Student: A tryptophan sits in a helix near the start of the target chain, and it is a large aromatic surface for a binder to use. The target is Ribonuclease VapC from Gammaproteobacteria, the toxin half of a toxin-antitoxin pair. The binder is a 63-residue minibinder. Here are the two chains.

Target: MILLDTHAWVRWLHPEISGKLPERLRSWLEAVDEPLAVSVISALEVAQLVKKGTLTLPLSLPDWFDAALTESAIECLALTPGLLHASTLLPDIHKDPADRIIIATAQARNARLVTVDETIQTYPDLRTVWSL

Starting binder: MTREEIRELLKGESLSTIRKIYSEFFEAFAQGKFSREEIKENGMTKREGWDYELLKVVKKKLQ

Folding the sequences together gives this model.
């Protein structure tokens, strides 16, 4: 399973808004024979950015979620109390609750996390993908 | 209706094929390569216009 962080997900779908993913990474995501997924917490982050006006999308947010998830063959992973608890137990390397939830999700699912964030890349027991 | 037709055409396609279609479509849509004038002239909503152009890409890719 390949888990996208929030910024990688938006950049995968909207290179014009947030900048293009590196060409090798984009080609790899197109070709990899594994499910692509995001955490539902990334949907919350997108909703918050749209509300603030920091992110503008070409569709209404409900329509964009339909296009960006099920229609694009990207799985949206639910949260559980156990997963949220695990996120609080992570080393205090990164403090953002949403990023910690995404990290814990990748660990629990044995997924590779697509992230440019070099701080997140330092977490133990976490496989990350960026610089192929 | 258009979304349902897209869903049926993509049913059983590989993840790689679906990803290539959506990757190409999102980029082309962002670059304005689709007929925005046709969408406006037909009174389509943003969602309807999105689905209309995506259906064309899907049909062309799966020929």

Tutor: That tryptophan is the target's Trp12. Around it lie Leu13, Pro15, Arg26 and Glu30, and further along the site come Pro58, Leu59, Asp63, Ala67 and Glu71. The binder covers this surface mostly with its second and fourth helices. Structures and binding outcomes alike are computed from modelled complexes of the two chains, not measured. Each mutant is compared with the template, meaning the best design so far.

Student: Start in the binder's second helix, with serine 23 to aspartate: a small hydroxyl side chain becomes an acid. Is the effect on interface affinity enhancing, neutral or detrimental?

Tutor: Detrimental, by a large predicted margin, so the template stays as it is. Ser23 touches the target's Trp12 and Glu30 and hydrogen-bonds to Arg26 and Glu30. With Asp23 the model finds no placement it trusts. A likely reason is charge: an acid here would sit near the acidic Glu30.

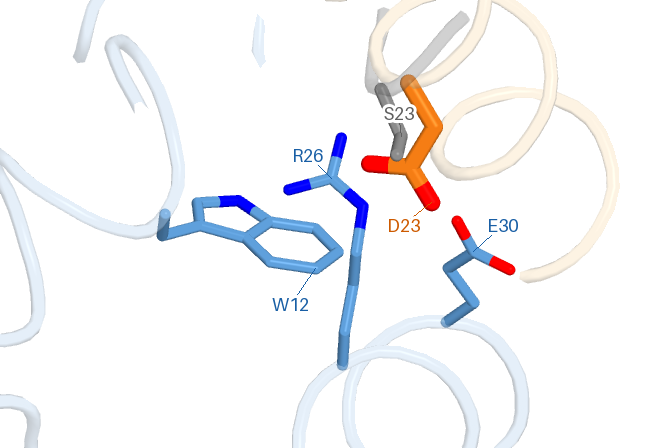
Serine 23 to aspartate, with the binder's old side chain in gray, the new one in orange, and the target's Trp12, Arg26 and Glu30 in blue. In every panel, a dashed line is a polar contact in that particular model; some don't hold up in repeat predictions, and the text doesn't count them.

Student: Now the fourth helix: arginine 47 to lysine, one basic side chain for another. Is this mutant likely to be stickier toward the target?

Tutor: Likely unchanged, according to the prediction, and the template is kept. Arg47 touches Leu59 and Asp63, hydrogen-bonds to the backbone of Asp63, and forms a salt bridge with the target's Glu71. Lys47 loses the backbone hydrogen bond but keeps the rest, and the binder's Arg3 now reaches Glu71 too. The retained positive charge probably matters most.

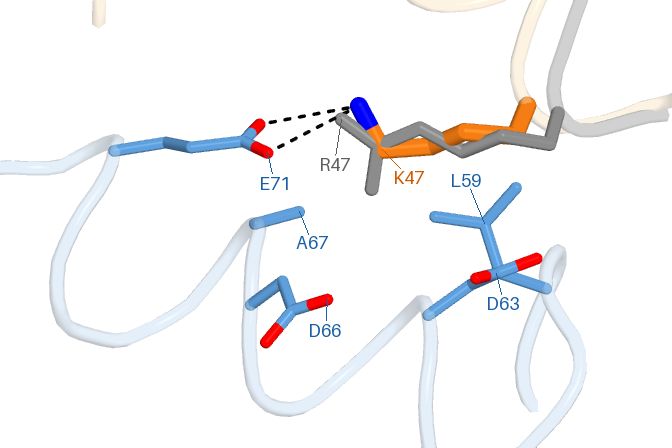
Arginine 47 to lysine, beside the target's Leu59, Asp63, Asp66, Ala67 and Glu71.

Student: Back to the second helix, near its beginning: leucine 15 to serine, greasy to small and polar. In which direction does that push binding?

Tutor: Upward, and the predicted gain is large. This mutant becomes the new template. The odd part is that Leu15 makes only marginal contact with the target's Glu34 and Ala73, and Ser15 makes no steady contact at all. The differences appear elsewhere: the binder's Arg3 pairs with Glu71, Phe26 moves from His14 onto Trp12, and Glu27 now rests against Arg26. Those shifts may contribute, but the contacts don't fully explain a gain of this size.

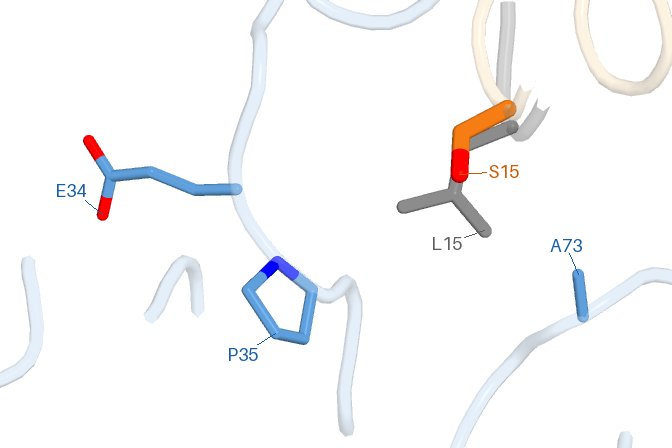
Leucine 15 to serine, near the target's Glu34, Pro35 and Ala73.

Student: On that Ser15 template, take phenylalanine 26 to isoleucine, which swaps an aromatic ring for a smaller branched side chain. How would you classify it: enhancing, neutral or detrimental?

Tutor: Detrimental, in the prediction, and the template is unchanged. Phe26 lies against the target's Trp12 and Leu13. Ile26 keeps Leu13 and picks up Pro15, but leaves Trp12, and the Arg3 to Glu71 salt bridge disappears as well. The simplest inference is that the lost aromatic ring was a good partner for Trp12.

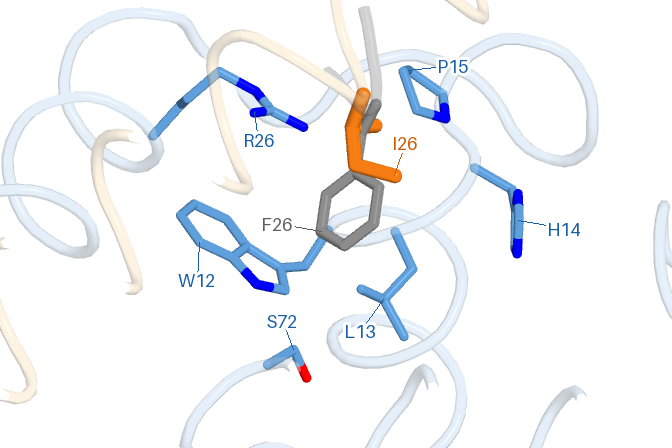
Phenylalanine 26 to isoleucine, with the target's Trp12, Leu13, His14, Pro15, Arg26 and Ser72.

Student: Return to position 23, this time serine to alanine. That removes the hydroxyl without adding charge. Stickier or not?

Tutor: Less sticky, the model predicts, so the template holds. Ala23 still touches Trp12, and its backbone still hydrogen-bonds to Arg26. The side chain's hydrogen bonds to Arg26 and Glu30 are gone, since alanine has no polar group to make them. That loss plausibly accounts for the decline, although the Arg3 salt bridge and the Phe26 contact with Trp12 are lost too.

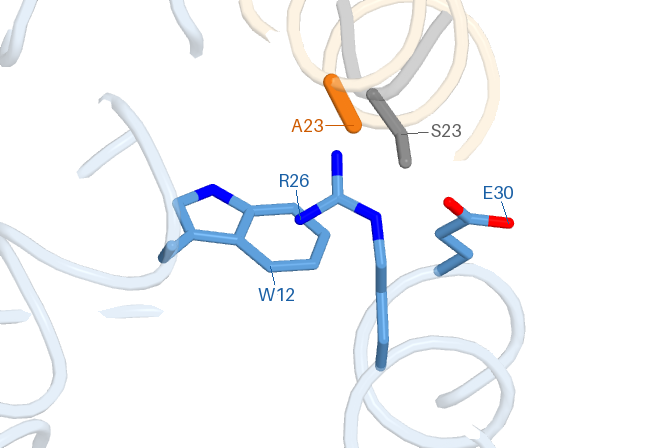
Serine 23 to alanine, with the target's Trp12, Arg26 and Glu30.

Student: The next mutant carries three edits: phenylalanine 26 to glutamine, lysine 46 to serine, and arginine 47 to isoleucine. Which way does the set push binding?

Tutor: Downward, with a large predicted loss, and the template remains. The binder also settles in a shifted pose. Gln26 hydrogen-bonds to the backbone of the target's Arg11, Trp12 and Leu21, so that position gains polar contacts. Lys46 had little contact to lose. Ile47 touches Pro58 but cannot pair with Glu71, because it has no charge. Arg7 takes over that pairing, while Ser16 and Tyr22 lose their hydrogen bonds to the target. The three edits came together, so the blame can't be divided among them.

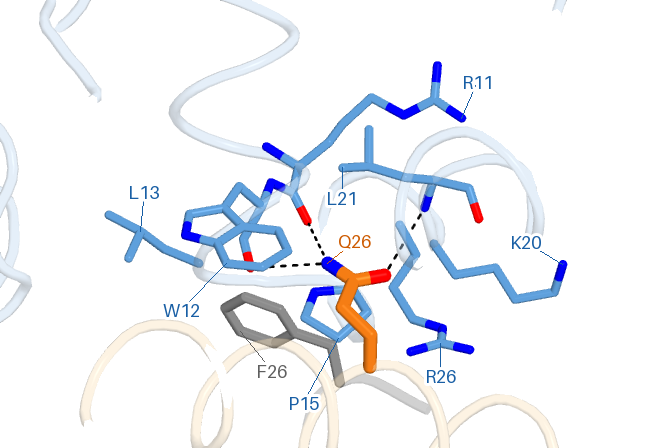
Phenylalanine 26 to glutamine, with the old binder laid onto the new pose and the target's Arg11, Trp12, Leu13, Pro15, Lys20, Leu21 and Arg26 shown.

Student: Alanine 30 to serine, still in the second helix, adds a single hydroxyl. What class of effect is that?

Tutor: Detrimental, as predicted, and the template stays. Ala30 and Ser30 touch the same two target residues, Pro15 and Glu16. The hydroxyl gains no hydrogen bond there, so it may simply add polarity without return. Away from the edit, Arg3 loses Glu71 and Phe26 loses Trp12.

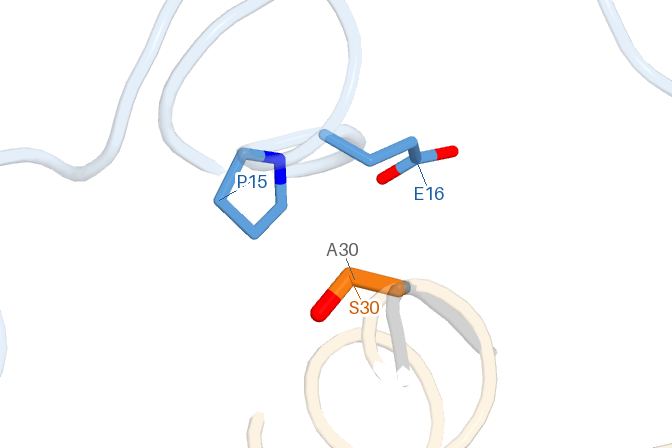
Alanine 30 to serine, beside the target's Pro15 and Glu16.

Student: Arginine 47 to methionine, alone this time: long and flexible, but uncharged. Is the binder likely to become stickier?

Tutor: Likely much less sticky, on the model's prediction. The template keeps Arg47, with its salt bridge to Glu71 and its hydrogen bond to the backbone of Asp63. For Met47 there is no reliable placement. Methionine has length but no positive charge, which fits the contrast with lysine at this position.

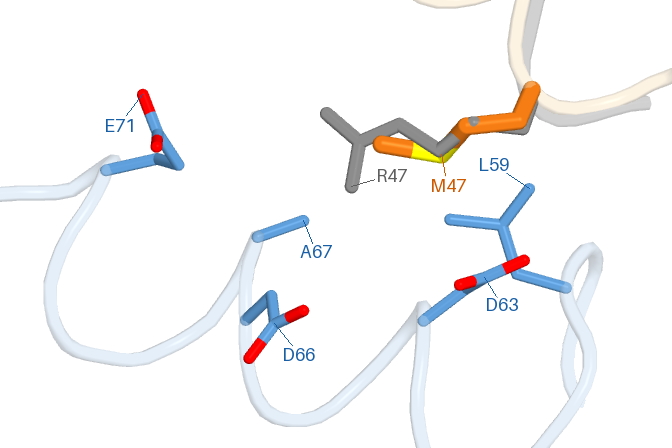
Arginine 47 to methionine, with the target's Leu59, Asp63, Asp66, Ala67 and Glu71.

Student: Position 26 again: phenylalanine to leucine, another greasy side chain without a ring. Where does binding go?

Tutor: Downward, by prediction, so the template is not replaced. Leu26 keeps the target's Leu13 but gives up Trp12, much as Ile26 does. Tyr22 also loses its hydrogen bond to the backbone of Glu71, and Arg3 its salt bridge there. Again the missing aromatic ring is a reasonable suspect.

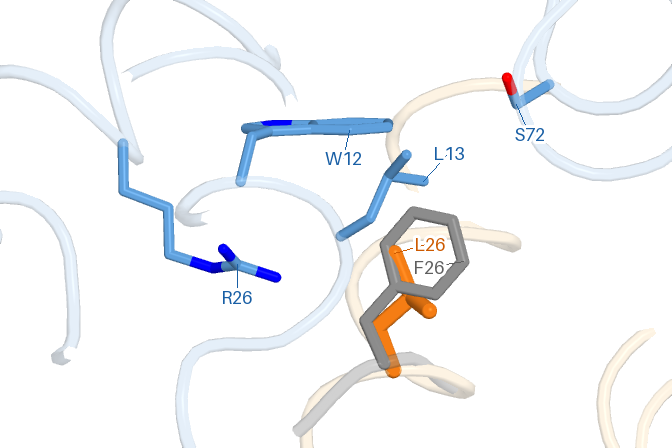
Phenylalanine 26 to leucine, with the target's Trp12, Leu13, Arg26 and Ser72.

Student: In the first helix, arginine 3 to lysine keeps the positive charge. Enhancing, neutral or detrimental?

Tutor: Detrimental, the prediction says, and Arg3 stays in the template. Lys3 still forms the salt bridge with Glu71, so the contact at the edited position doesn't explain the result. What changes is farther away: Phe26 leaves Trp12, Glu27 leaves Arg26, and Trp50 leaves His14.

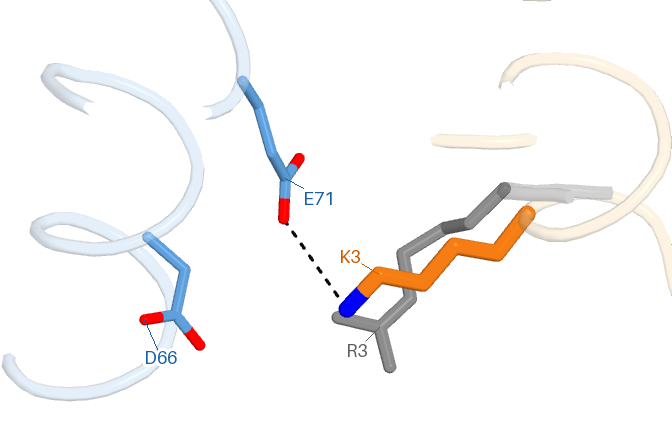
Arginine 3 to lysine, near the target's Asp66 and Glu71.

Student: Another triple mutant: serine 23 to glutamate, phenylalanine 26 to isoleucine, and arginine 47 to lysine. Is it likely to hold the target more tightly?

Tutor: No, it is predicted to be far less sticky, and the template is kept. None of the three new side chains gets a trustworthy placement. Glu23 brings an acid close to Glu30, as Asp23 did, which may be a large part of the trouble. Still, the edits arrive together, and this mutant alone can't separate them.

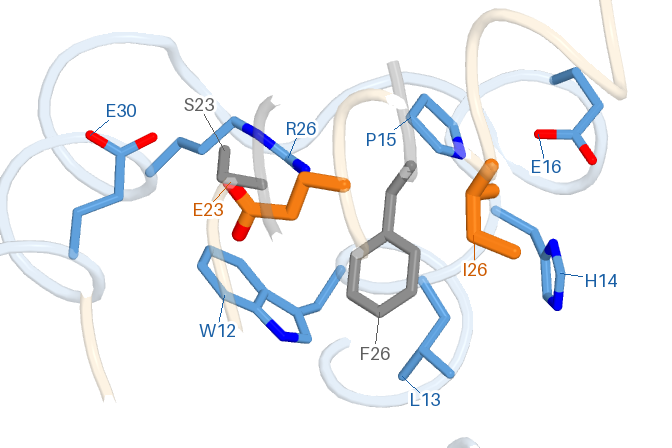
Serine 23 to glutamate and phenylalanine 26 to isoleucine, with the target's Trp12, Leu13, His14, Pro15, Glu16, Arg26 and Glu30.

Student: Now glutamate 27 to glutamine, alanine 30 to serine, and arginine 47 to leucine, all in one mutant. Up or down?

Tutor: Down, and by a large predicted amount, so the template stands. In it, Glu27 forms a salt bridge with the target's Arg26, and Arg47 forms one with Glu71. Glutamine and leucine are both uncharged, so neither pairing can survive. That fits the result, but the model places none of the new side chains reliably, and the shares of the three edits are unknown.

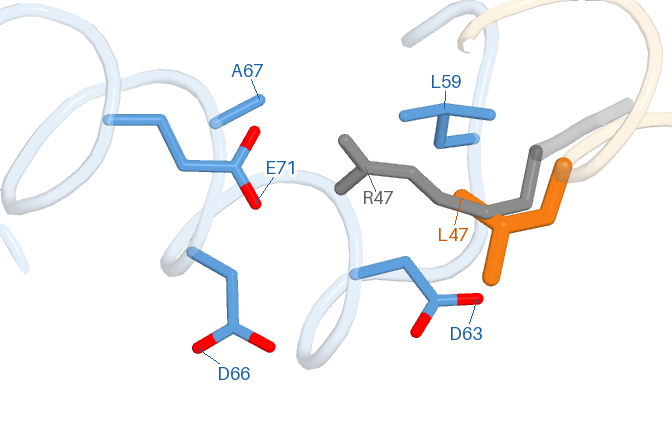
Arginine 47 to leucine, with the target's Leu59, Asp63, Asp66, Ala67 and Glu71.

Student: Three more edits together: phenylalanine 26 to isoleucine, glutamate 27 to arginine, which reverses a charge, and glycine 49 to tyrosine. How does the set classify?

Tutor: Enhancing, by prediction, and this mutant becomes the new template. Glu27 paired with the target's Arg26 but also sat near the acidic Glu23. Arg27 instead forms a salt bridge with Glu30, hydrogen-bonds to the backbone of Trp12, and touches Leu13 and Pro15, though it now has Arg26 close by. Ile26 contacts Leu13 and Ala68. Tyr49, like the glycine before it, has no steady target contact. Arg27's new contacts are a plausible source of the gain, but no mutant isolates that edit.

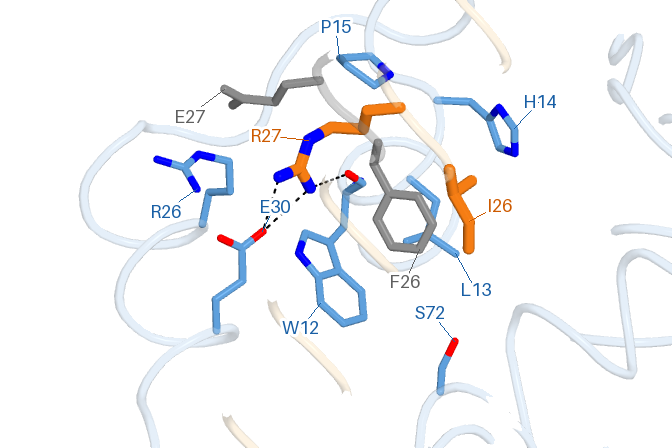
Phenylalanine 26 to isoleucine and glutamate 27 to arginine, with the target's Trp12, Leu13, His14, Pro15, Arg26, Glu30 and Ser72.

Student: On this newer template, the mutant has isoleucine 26 to methionine, phenylalanine 29 to leucine, and arginine 47 to glutamine. Does it look stickier?

Tutor: Much less sticky, the model predicts, and the template is unchanged. Ile26 had touched Leu13 and Ala68, Phe29 had lain on Pro58, and Arg47 had held Asp63 and Glu71. No new side chain is placed with confidence. Gln47 is polar but uncharged, so losing the pairing with Glu71 probably hurts; the other two edits may hurt as well.

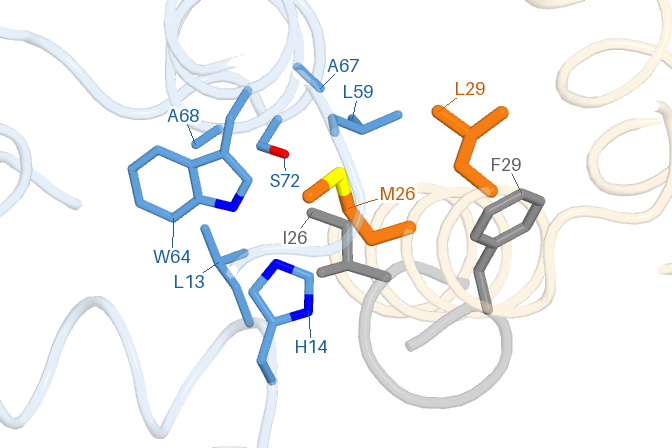
Isoleucine 26 to methionine and phenylalanine 29 to leucine, with the target's Leu13, His14, Leu59, Trp64, Ala67, Ala68 and Ser72.

Student: Serine 23 to valine puts a greasy side chain at a position we have visited before. In which direction does it push binding?

Tutor: Downward, in the prediction, so Ser23 stays. In this template Ser23 touches Trp12 and hydrogen-bonds to Glu30. Val23 keeps Trp12 and adds Leu13, but it cannot make the hydrogen bond. The extra greasy contact apparently doesn't compensate.

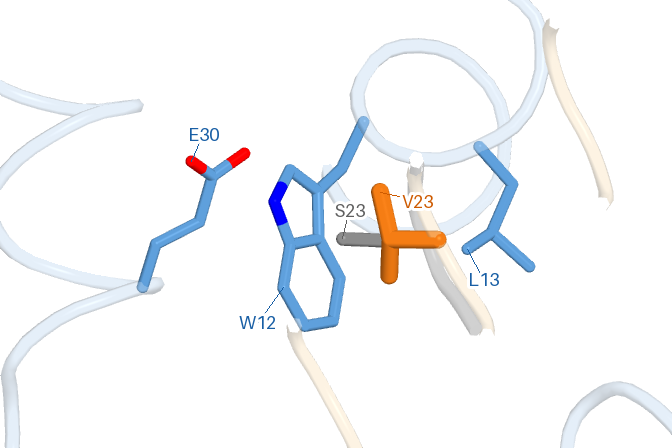
Serine 23 to valine, with the target's Trp12, Leu13 and Glu30.

Student: In the fourth helix, tryptophan 50 to phenylalanine trades a large aromatic for a smaller one. What is the effect on affinity?

Tutor: Enhancing, the model predicts, and Phe50 enters the template. Both side chains touch the target's Leu59 and Ala67. The only other shift is Ile26 moving from Ala68 to Ala67. The smaller ring may simply fit better, but the contacts barely explain the gain.

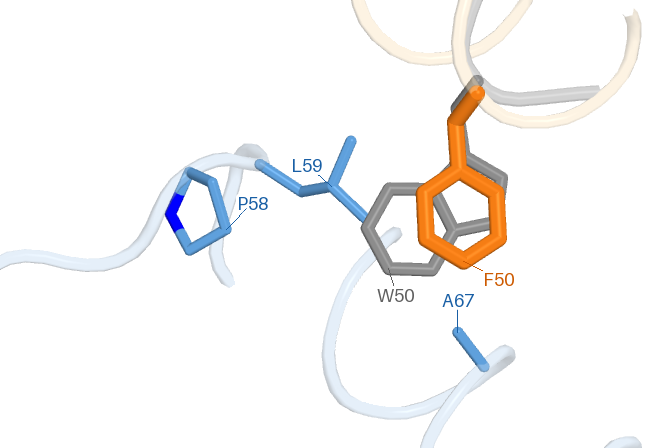
Tryptophan 50 to phenylalanine, with the target's Pro58, Leu59 and Ala67.

Student: One more triple mutant: serine 16 to alanine, lysine 20 to arginine, and arginine 36 to glutamate in the third helix. Is it likely to be stickier?

Tutor: Likely unchanged, by prediction, and the template is retained. Ala16 still touches the target's Ala31, Arg20 still touches Glu30, and position 36 has no steady target contact before or after. With the contacts this well preserved, a neutral result is unsurprising.

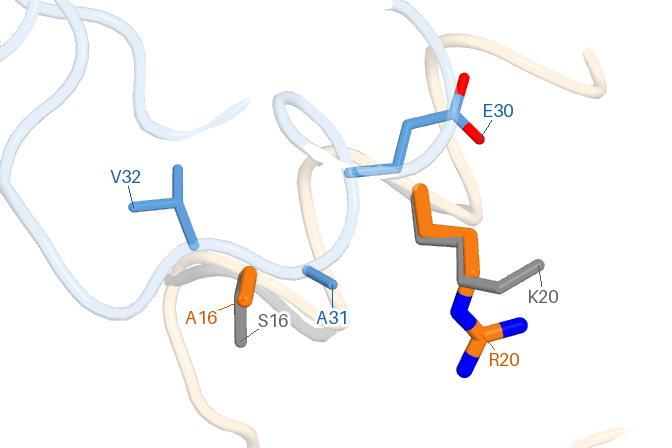
Serine 16 to alanine and lysine 20 to arginine, near the target's Glu30, Ala31 and Val32.

Student: Which design is the best overall, then?

Tutor: The template with Phe50. It differs from the starting binder by Ser15, Ile26, Arg27, Tyr49 and Phe50, and its predicted binding is far better than the start's.

Final binder: MTREEIRELLKGESSSTIRKIYSEFIRAFAQGKFSREEIKENGMTKREYFDYELLKVVKKKLQ

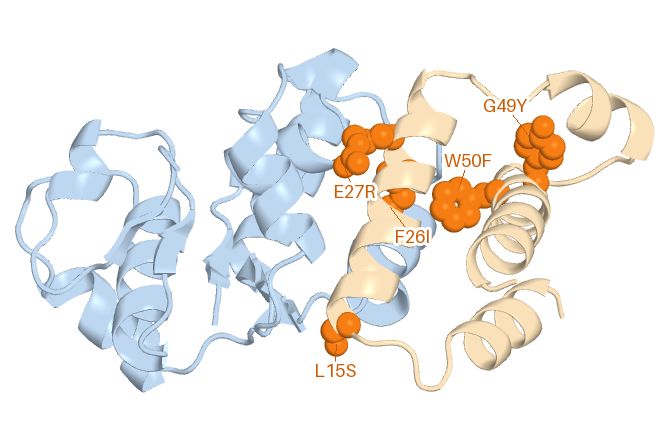
The whole final complex, with the target in pale blue, the binder in pale orange, and the side chains that differ from the start as orange spheres.

Student: What does this target want from a binder, as far as the predictions go?

Tutor: They favor a positive charge at position 47, facing the target's Glu71. Arginine and lysine score alike there in the one direct comparison, methionine alone is much worse, and isoleucine, leucine and glutamine appear only in mutants that fall badly.

Position 23 favors serine, small and able to hydrogen-bond near Glu30. Alanine and valine lose that bond and are predicted to bind less well. Acids are the ones to avoid: aspartate fails badly alone, and glutamate does so in company.

Position 26 wants a greasy side chain facing Leu13, but the best choice depends on its surroundings. Phenylalanine beats isoleucine and leucine beside Glu27, while isoleucine belongs to the improved set with Arg27. That set suggests a basic residue at 27 suits Glu30 and the backbone of Trp12, though this remains untested alone.

At position 50, phenylalanine is preferred to tryptophan against Leu59 and Ala67. Alanine is preferred to serine at 30, and arginine to lysine at 3. Serine at 15 helps greatly, for reasons the contacts leave open.

Student: And the parts that never changed?

Tutor: In the final model, Arg19 hydrogen-bonds to the backbone of Leu29, Val32 and Glu34, and Tyr22 hydrogen-bonds to Glu71. No mutant edits either one, so their importance is an inference from contacts alone. Keeping them is the cautious choice.